The starting design is a 70-residue minibinder aimed at an HK97 gp10 family phage protein from Paenibacillus. Its two helices rest against the target's helical N-terminal region, while a strand near its C-terminus pairs with a target strand and leads into a tail that lies along the surface. All structures and changes in binding described here are computed predictions, not measurements.

Target sequence: MSISINDLTNEIVSAVRDYTEDVTAAIEKEVNRTANAFLRDTRAAAPVDSGRYKSGFKITRENFSGTIRRTLWNQKEPYLGHLLEYGHAKVGGGRVAGKPHIRPAYVKNVDGLPDRIKTIIRNGG

Starting binder: QRVGSMGNGPPSRAILLHFVREAARAARRARRAGASDEEIEALLRRAFREYQRALDTMFVPTIEYKLPED

In silico complex, binder last:
């Protein structure tokens, strides 16, 4: 009637390994999907019609030591995003109001990511 | 929890084996103390939930953006 602990240990190793592999793959897929949605929404919300600014947005992908990092930045107009997002002082006085487009896209797509990762871990994939 | 200091995202093989070895030790101790098959299964399920919690704290993916000032 008793379970063989040695057989049980081998089965646990295999099952936990498979689970861990599935969860790892699902998490990276979800992070990539989220980063891509963040990029798309940022481009769509950009407050200028300039194709240079919109097409300048890039995602840099870094996987190192098991860490998954995705960074949105603008290659073609690296300093314009701050000015447009937060506003800036005018030459000659006064101020141009900010037109947020990056932070709202982030809030929409990325703020929920930790909870979605928790669900992946709970479900095994 | 920030990136790059430990080389951990998904748990390493060593961490997985540590979890399994500790669970096996607990199961053997419980059997020697007279635990039933149901009690052993419940113990292993609890250990697995602790492993899942560890994954949640150890696996910290990051999405960021840069807005440098001139």

Each candidate adds substitutions to the incumbent, the best binder so far, and is compared with it.

## L44N and D70Q

Binder Leu44, in the second helix, packs against the target's Leu8 and Ile12, while Asp70 in the tail grazes target Tyr79. Where does a candidate with L44N and D70Q stand? Far behind the starting design in predicted binding.

No reliable bound structure emerges. A polar asparagine plausibly suits that greasy patch poorly, though the two substitutions cannot be separated.

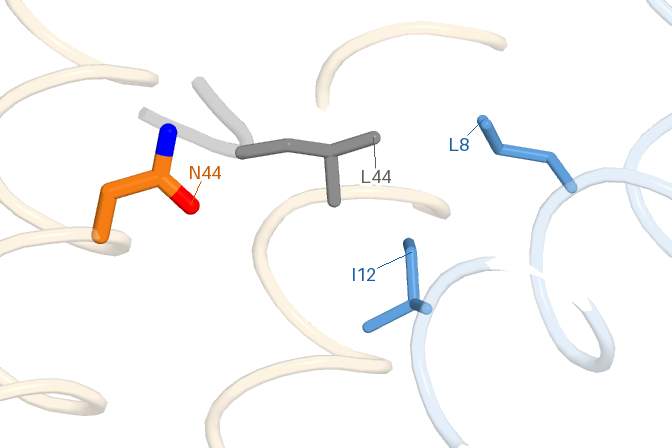
L44N (old side chain gray, new orange) is laid onto the earlier pose beside target Leu8 and Ile12 (blue). Each close-up shows one of several predicted models, with close polar atoms joined by dashes; the discussion ignores those that don't recur across predictions.

## L16F, R31M and I63T

In the binder's first helix, Leu16 touches target Val16 and Arg17, and Arg31 grazes target Ile3. Its strand residue Ile63 nestles among target Val31, Thr34, Ala35, Phe38, Val110 and Leu113. Do L16F, R31M and I63T damage binding? They do; predicted binding suffers.

Phe16 keeps the same partners and Met31 reaches target Ile5, but Thr63 retains only Ala35, Phe38 and Val110. A smaller, more polar residue underfilling this hydrophobic pocket is the likeliest cause.

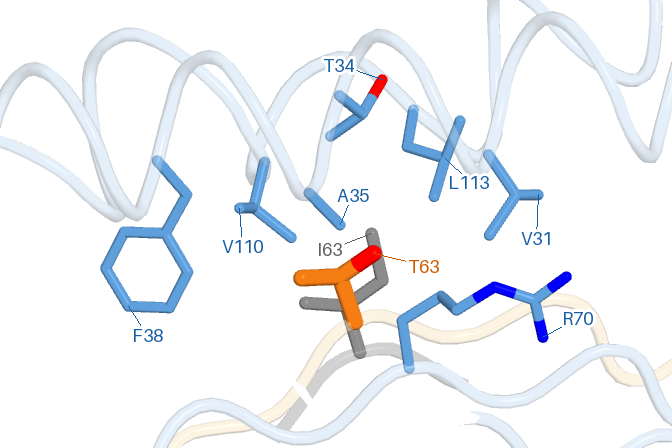
I63T is shown with target Val31, Ala35, Phe38, Val110 and Leu113.

## D56E and E64R

Binder Asp56, in the second helix, touches target Lys118, and Glu64 on the strand forms a salt bridge with target Arg69. Do D56E and E64R make a tighter or looser binder? Tighter, by prediction, and this candidate becomes the incumbent.

The longer Glu56 adds packing on target Ile121 and a salt bridge to Arg122. Arg64 puts a like charge beside target Arg69, but keeps the backbone pairing and hydrogen-bonds to Thr71. Extra reach at either position may explain the gain.

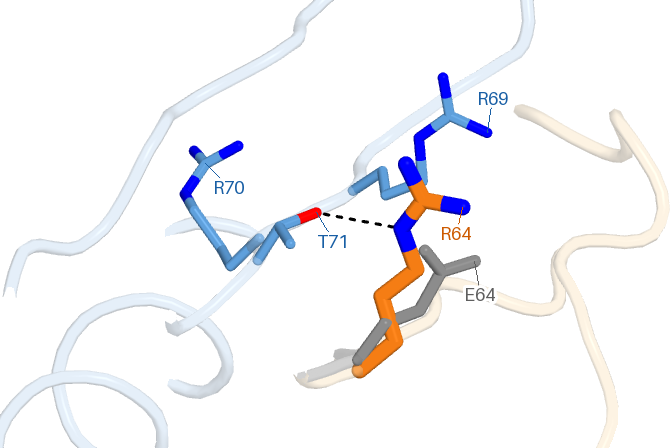
E64R is shown with target Arg69, Arg70 and Thr71.

## F48Q and Y51D

Phe48 and Tyr51, in the binder's second helix, both cover target Val16 and Tyr19, and Tyr51 hydrogen-bonds to target Thr20. What happens with F48Q and Y51D? Predicted binding deteriorates sharply.

The complex cannot be modelled with confidence. Replacing both rings with polar groups probably strips the hydrophobic cover from this target helix.

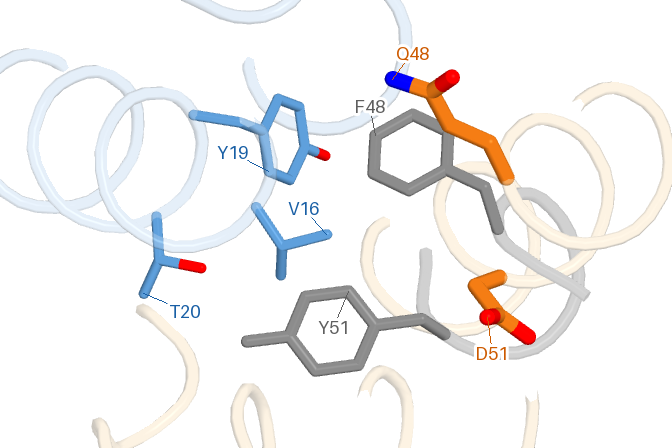
F48Q and Y51D are laid onto the earlier pose near target Val16, Tyr19 and Thr20.

## Q52A, I63F and R64F

Binder Gln52 hydrogen-bonds to target Tyr19 and the backbone of Ile121. On the binder's strand, Ile63 fills its pocket and Arg64 lies across target Arg69 and Thr71. Do Q52A, I63F and R64F make a weaker or stronger partner? Much weaker, the prediction suggests.

There is no dependable pose to inspect. Alanine cannot make glutamine's side-chain hydrogen bonds, and either new ring might crowd the strand.

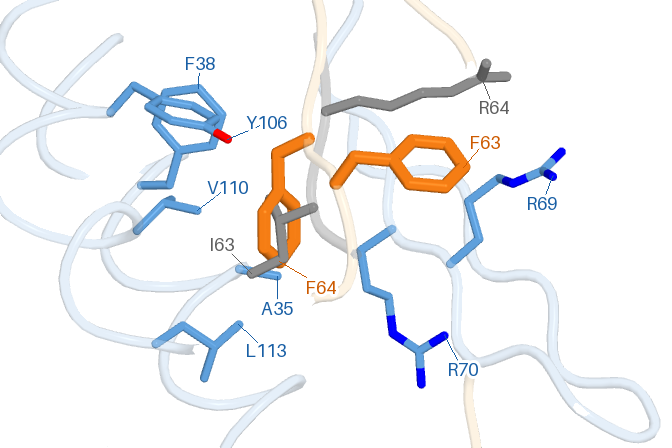
I63F and R64F are shown with target Ala35, Phe38, Arg69, Tyr106 and Leu113.

## Q1F and Q52L

The binder's Gln1 has no steady contact, whereas its Gln52 bridges target Tyr19 and Ile121. Where do Q1F and Q52L leave the candidate? Far behind the incumbent in modelled binding.

Phe1 also stays clear of the target. Leu52 packs on target Tyr19 but loses both hydrogen bonds, and binder Phe48 and Leu55 lose that tyrosine. Glutamine's amide seems to help seat the helix.

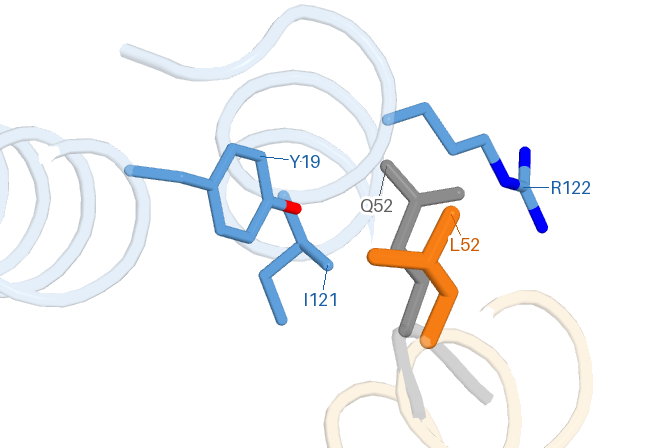
Q52L is shown with target Tyr19, Ile121 and Arg122.

## E56Q and D70M

Binder Glu56 pairs with target Arg122, and Asp70 rests on target Tyr79. Do E56Q and D70M harm binding? They don't; predicted binding is stable, and the incumbent stays.

Gln56 loses the salt bridge but still packs on target Lys118 and Ile121, while Met70 keeps Tyr79. Length may matter more than charge at position 56.

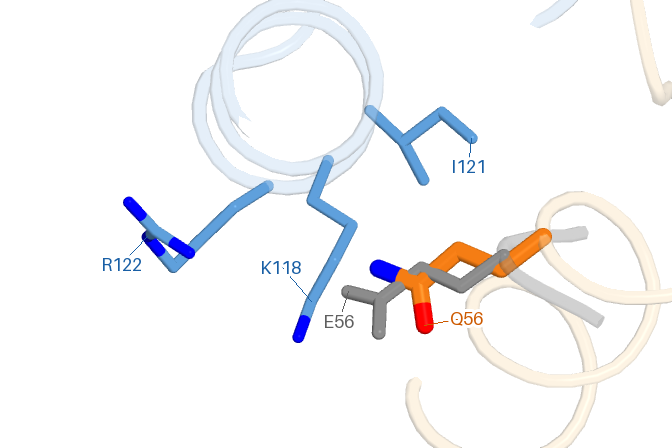
E56Q is shown with target Lys118, Ile121 and Arg122.

## G9W, Q52A and L67P

Gly9, in the binder's N-terminal loop, makes a backbone hydrogen bond with target Gly66. Binder Gln52 holds target Tyr19, and Leu67 in the tail sits among target Gly81, His82, Glu85, Tyr86 and Ile102. Is binding tighter or looser with G9W, Q52A and L67P? Looser, as computed.

Trp9 gains packing on target Thr24, Ile27 and Ile68, but Ala52 only skims its partners and Pro67 leaves its pocket. Those losses probably outweigh the added contact.

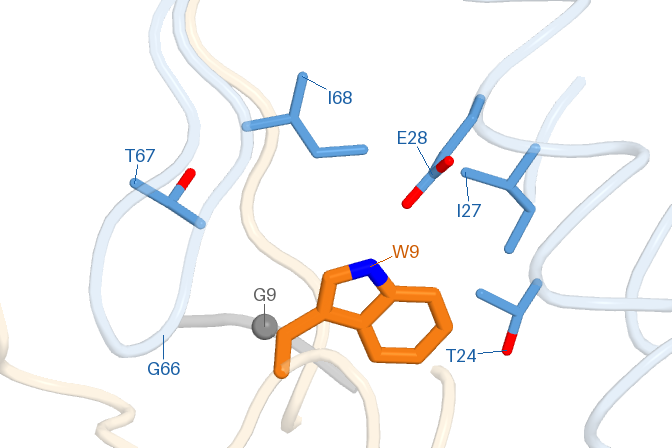
G9W is shown with target Thr24, Ile27, Gly66 and Ile68.

## G9P, P10Q and S12D

In the same binder loop, Gly9 and Pro10 touch only target Gly66, and Ser12 has no lasting partner. What do G9P, P10Q and S12D do? Predicted binding improves, and all three are carried forward.

Pro9 packs on target Thr24, Asn63 and Ile68, and Gln10 on Glu21 and Thr24. New backbone hydrogen bonds tie binder residues 7 to 12 to target Asn63, Ser65 and Gly66. Together, the substitutions appear to settle the loop against the target's turn.

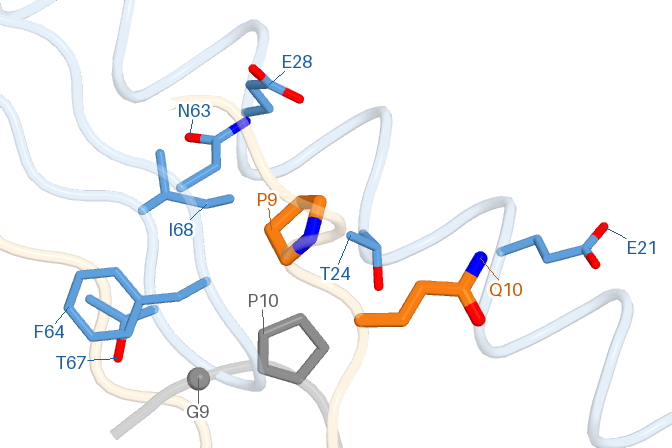
G9P and P10Q are shown near target Glu21, Thr24, Asn63 and Ile68, with the old binder laid onto the new pose.

## P11A and Q52E

Binder Pro11 leans on target Thr20, and Gln52 bonds to target Tyr19 and Ile121. Is a candidate with P11A and Q52E weaker or stronger? It is predicted to be much weaker.

Ala11 loses its contact and the loop's grip loosens. Glu52 packs on target Ile121 but makes neither hydrogen bond; a carboxylate cannot donate one to a backbone carbonyl. Both changes may contribute.

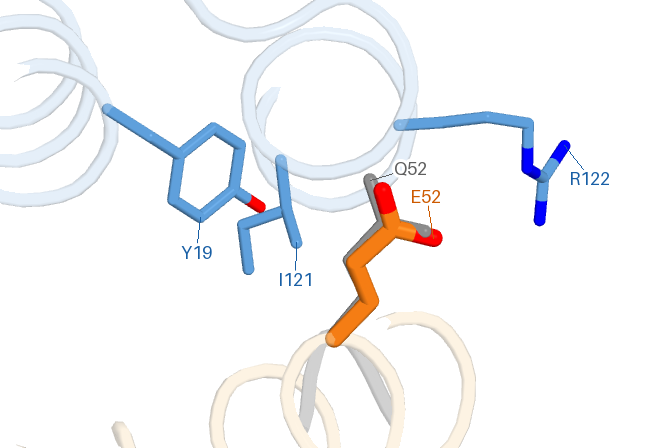
Q52E is shown with target Tyr19, Ile121 and Arg122.

## F48M and R64Y

Binder Phe48 packs on target Tyr19, and Arg64 touches target Arg69 and Thr71. How does a candidate with F48M and R64Y compare? It falls far behind in predicted binding.

No convincing pose is found. This is the second large drop involving ring removal at 48, and also the second involving a ring added at 64, so either is suspect.

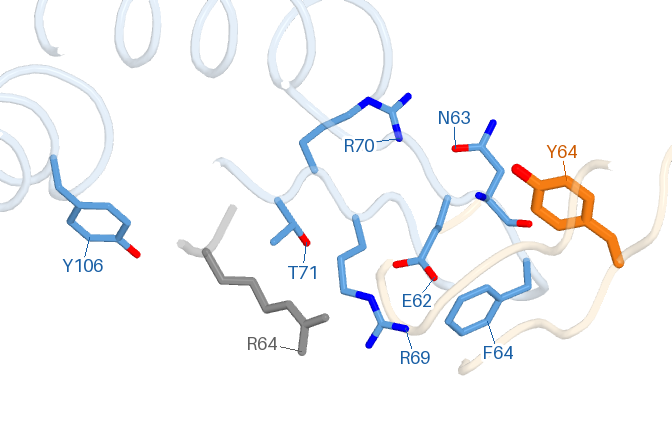
R64Y is laid onto the earlier pose near target Glu62, Arg69 and Thr71.

## G7D and R28E

Gly7 in the binder's loop bonds to the backbone of target Asn63, and Arg28 in its first helix touches target Ile5. Do G7D and R28E hurt? They don't; computed binding holds steady, and the incumbent remains.

Asp7 still bonds to target Asn63, and Glu28 still touches Ile5. That packing probably relies on the side chain's carbon stem, whatever its charge.

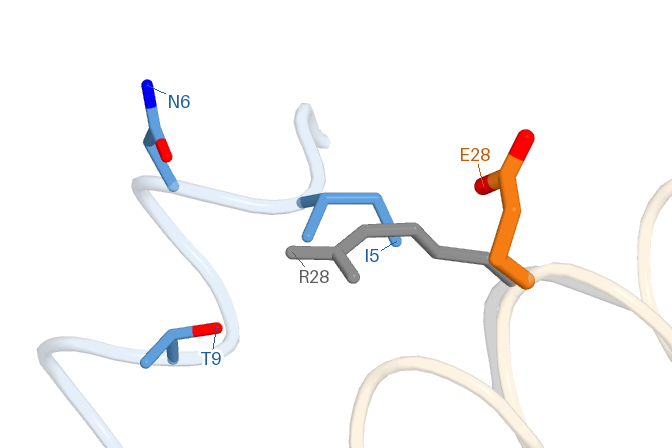
R28E is shown with target Ile5, Asn6 and Thr9.

## P9S and P68I

Binder Pro9 packs on target Thr24, Asn63 and Ile68, while Pro68 in the tail rests on target Tyr79. Do P9S and P68I tighten or loosen binding? The prediction is looser.

Ser9 gains a hydrogen bond to target Glu28 but loses Thr24 and the backbone bond to Gly66. Binder Ile68 only brushes Tyr79. Proline's rigidity may help at either site.

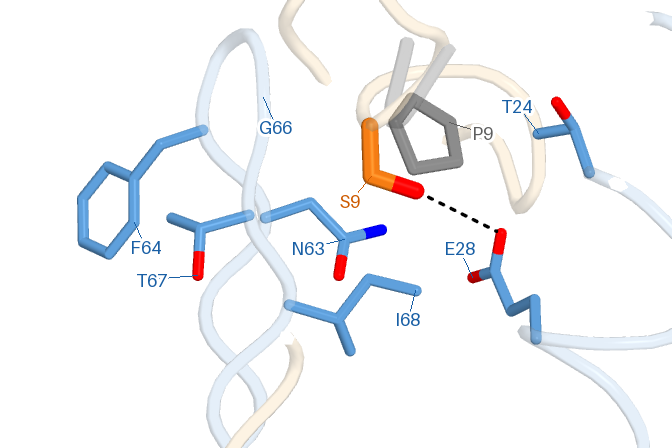
P9S is shown with target Thr24, Glu28, Asn63, Gly66 and Ile68.

## V20A and P61A

Val20 in the binder's first helix touches target Ile12 and Val13, and Pro61 on its strand packs on target Ile27, Val31 and Ile117. What follows from V20A and P61A? Binding is predicted to improve, making this the new incumbent.

Ala20 keeps both partners and binder Leu17 now reaches target Val13, yet Ala61 makes only glancing contact. The contacts do not readily explain the gain.

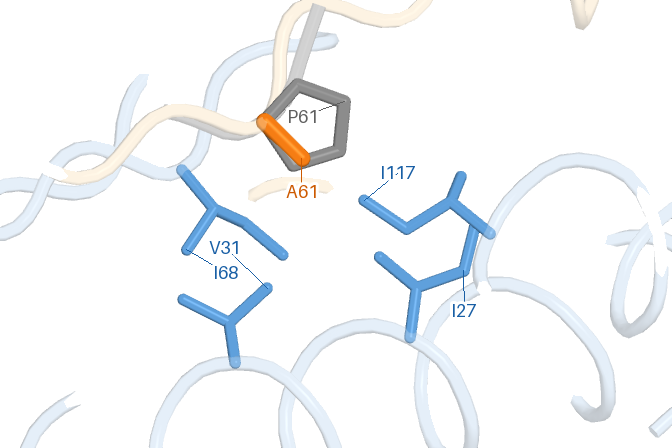
P61A is shown with target Ile27, Val31, Ile68 and Ile117.

## Y51Q, F59Y and V60I

Binder Tyr51 covers target Val16 and Tyr19. Binder Phe59 packs on target Thr24, Ile27, Gly66 and Ile68, and Val60 pairs with the target's strand beside Thr67. Do Y51Q, F59Y and V60I weaken or strengthen the partnership? They weaken it greatly in the model.

The binder's placement becomes uncertain. Losing the tyrosine ring could be responsible, as could extra bulk at the start of the strand.

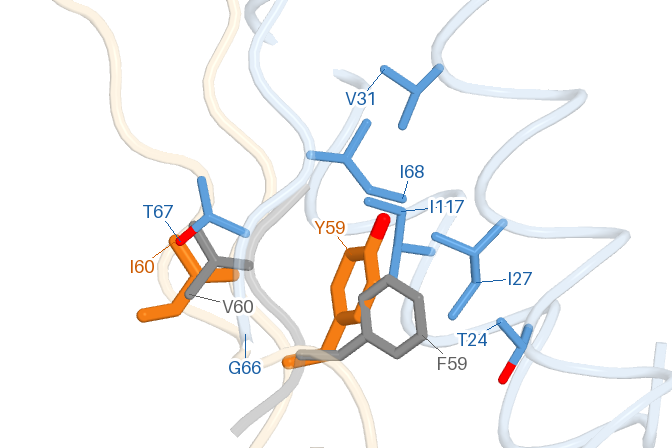
F59Y and V60I are shown with target Thr24, Ile27, Gly66, Thr67 and Ile68.

## L16I and R28Y

Binder Leu16 touches target Arg17, while Arg28 packs on target Ile5 and hydrogen-bonds to Thr9. Where do L16I and R28Y land? Level with the incumbent in predicted binding, so neither is kept.

Ile16 shifts to target Val16 and Thr20, and Tyr28 keeps Ile5 without the hydrogen bond. This helix seems fairly forgiving.

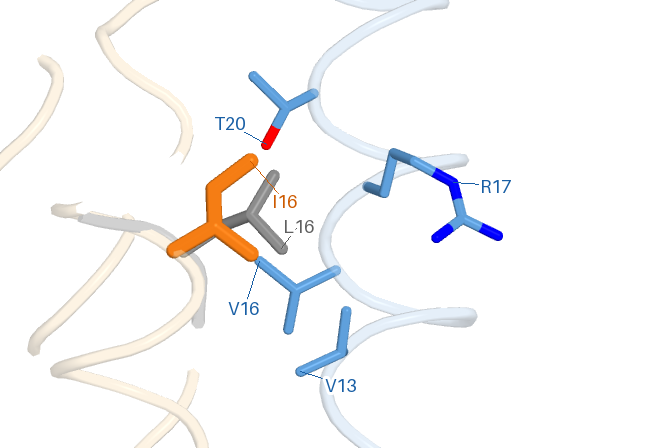
L16I is shown with target Val13, Val16, Arg17 and Thr20.

## Q10D, R31K and M58P

Binder Gln10 touches target Thr20 and bonds through its backbone to Ser65 and Gly66. Binder Arg31 has no steady partner, and Met58, ending the second helix, grazes target Gly66. Do Q10D, R31K and M58P damage binding? They do, severely, according to the prediction.

No trustworthy complex results. Proline may distort the helix end, or aspartate may be repelled by the target's nearby Glu21.

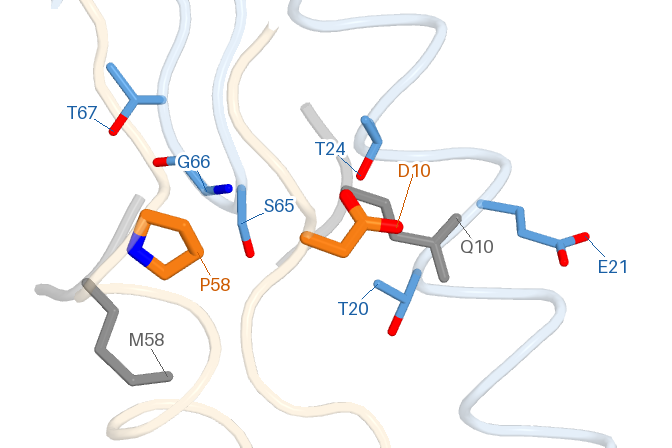
Q10D and M58P are laid onto the earlier pose near target Thr20, Glu21, Ser65 and Gly66.

## Y51H and L67F

Binder Tyr51 grips target Val16, Tyr19 and Thr20, and Leu67 fills the pocket by target His82. Is a candidate with Y51H and L67F tighter or looser? It is expected to be looser.

His51 merely brushes target Val16. Phe67 keeps target His82, Tyr86 and Ile102 but loses Gly81 and Glu85. Both replacements seem to fit less well.

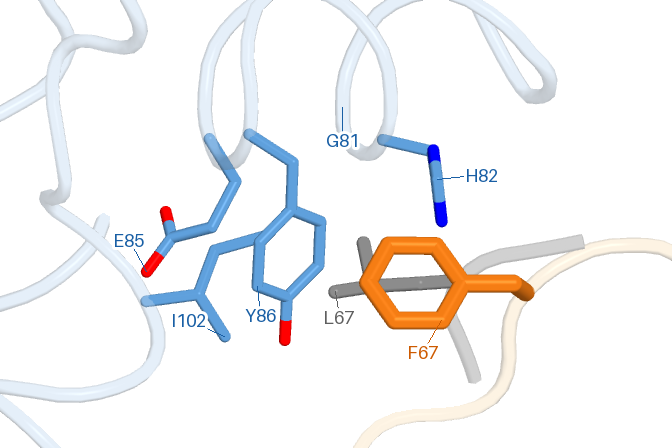
L67F is shown with target Gly81, His82, Glu85, Tyr86 and Ile102.

## Q10M and R64E

Binder Gln10 lies against target Thr20, and Arg64 packs on target Arg69 and bonds to Thr71. What happens with Q10M and R64E? Predicted binding stays about level, and the incumbent stands.

Met10 preserves the backbone bonds and also touches target Glu21. Glu64 loses target Thr71 but keeps the strand pairing, suggesting that charge matters little here.

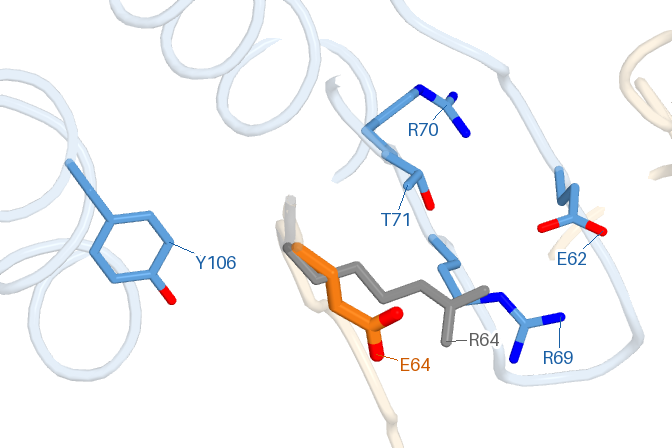
R64E is shown with target Glu62, Arg69 and Thr71.

## What the target wants

The best design carries G9P, P10Q, S12D, V20A, D56E, P61A and E64R. Its interface is confidently modelled, and its predicted binding is far better than the starting design's.

Final binder: QRVGSMGNPQPDRAILLHFAREAARAARRARRAGASDEEIEALLRRAFREYQRALETMFVATIRYKLPED

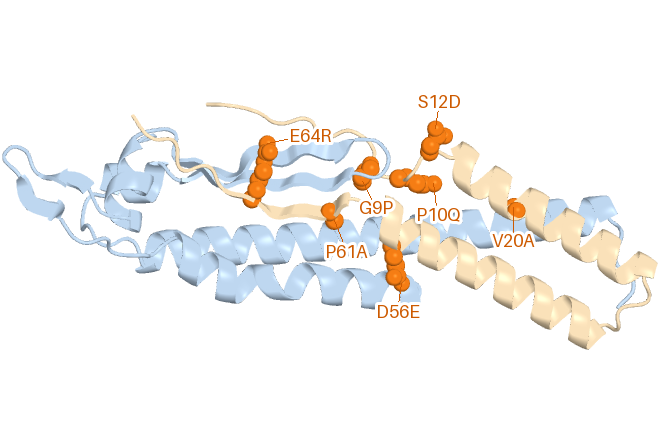
The final complex shows the target in pale blue and the binder in pale orange, with changed side chains as orange spheres.

The predictions favor a binder strand, residues 60 to 66, paired with the target's strand from Gly66 to Leu72. Binder Ile63 and Leu67 fill pockets alongside it, where aliphatic side chains of that size appear best. The binder's second helix does best with Phe48 and Tyr51 covering target Tyr19, and with Gln52 supplying hydrogen bonds. Its N-terminal loop is favored with prolines at 9 and 11 and a long, neutral residue at 10.

Charge seems negotiable at binder positions 28, 56 and 64, and alanine is well accommodated at 20 and 61. The predictions discourage losing the rings at 48 and 51, replacing Gln52, adding a ring at 64, or making Leu44 polar. Because every candidate changes several residues, each of these preferences remains an inference.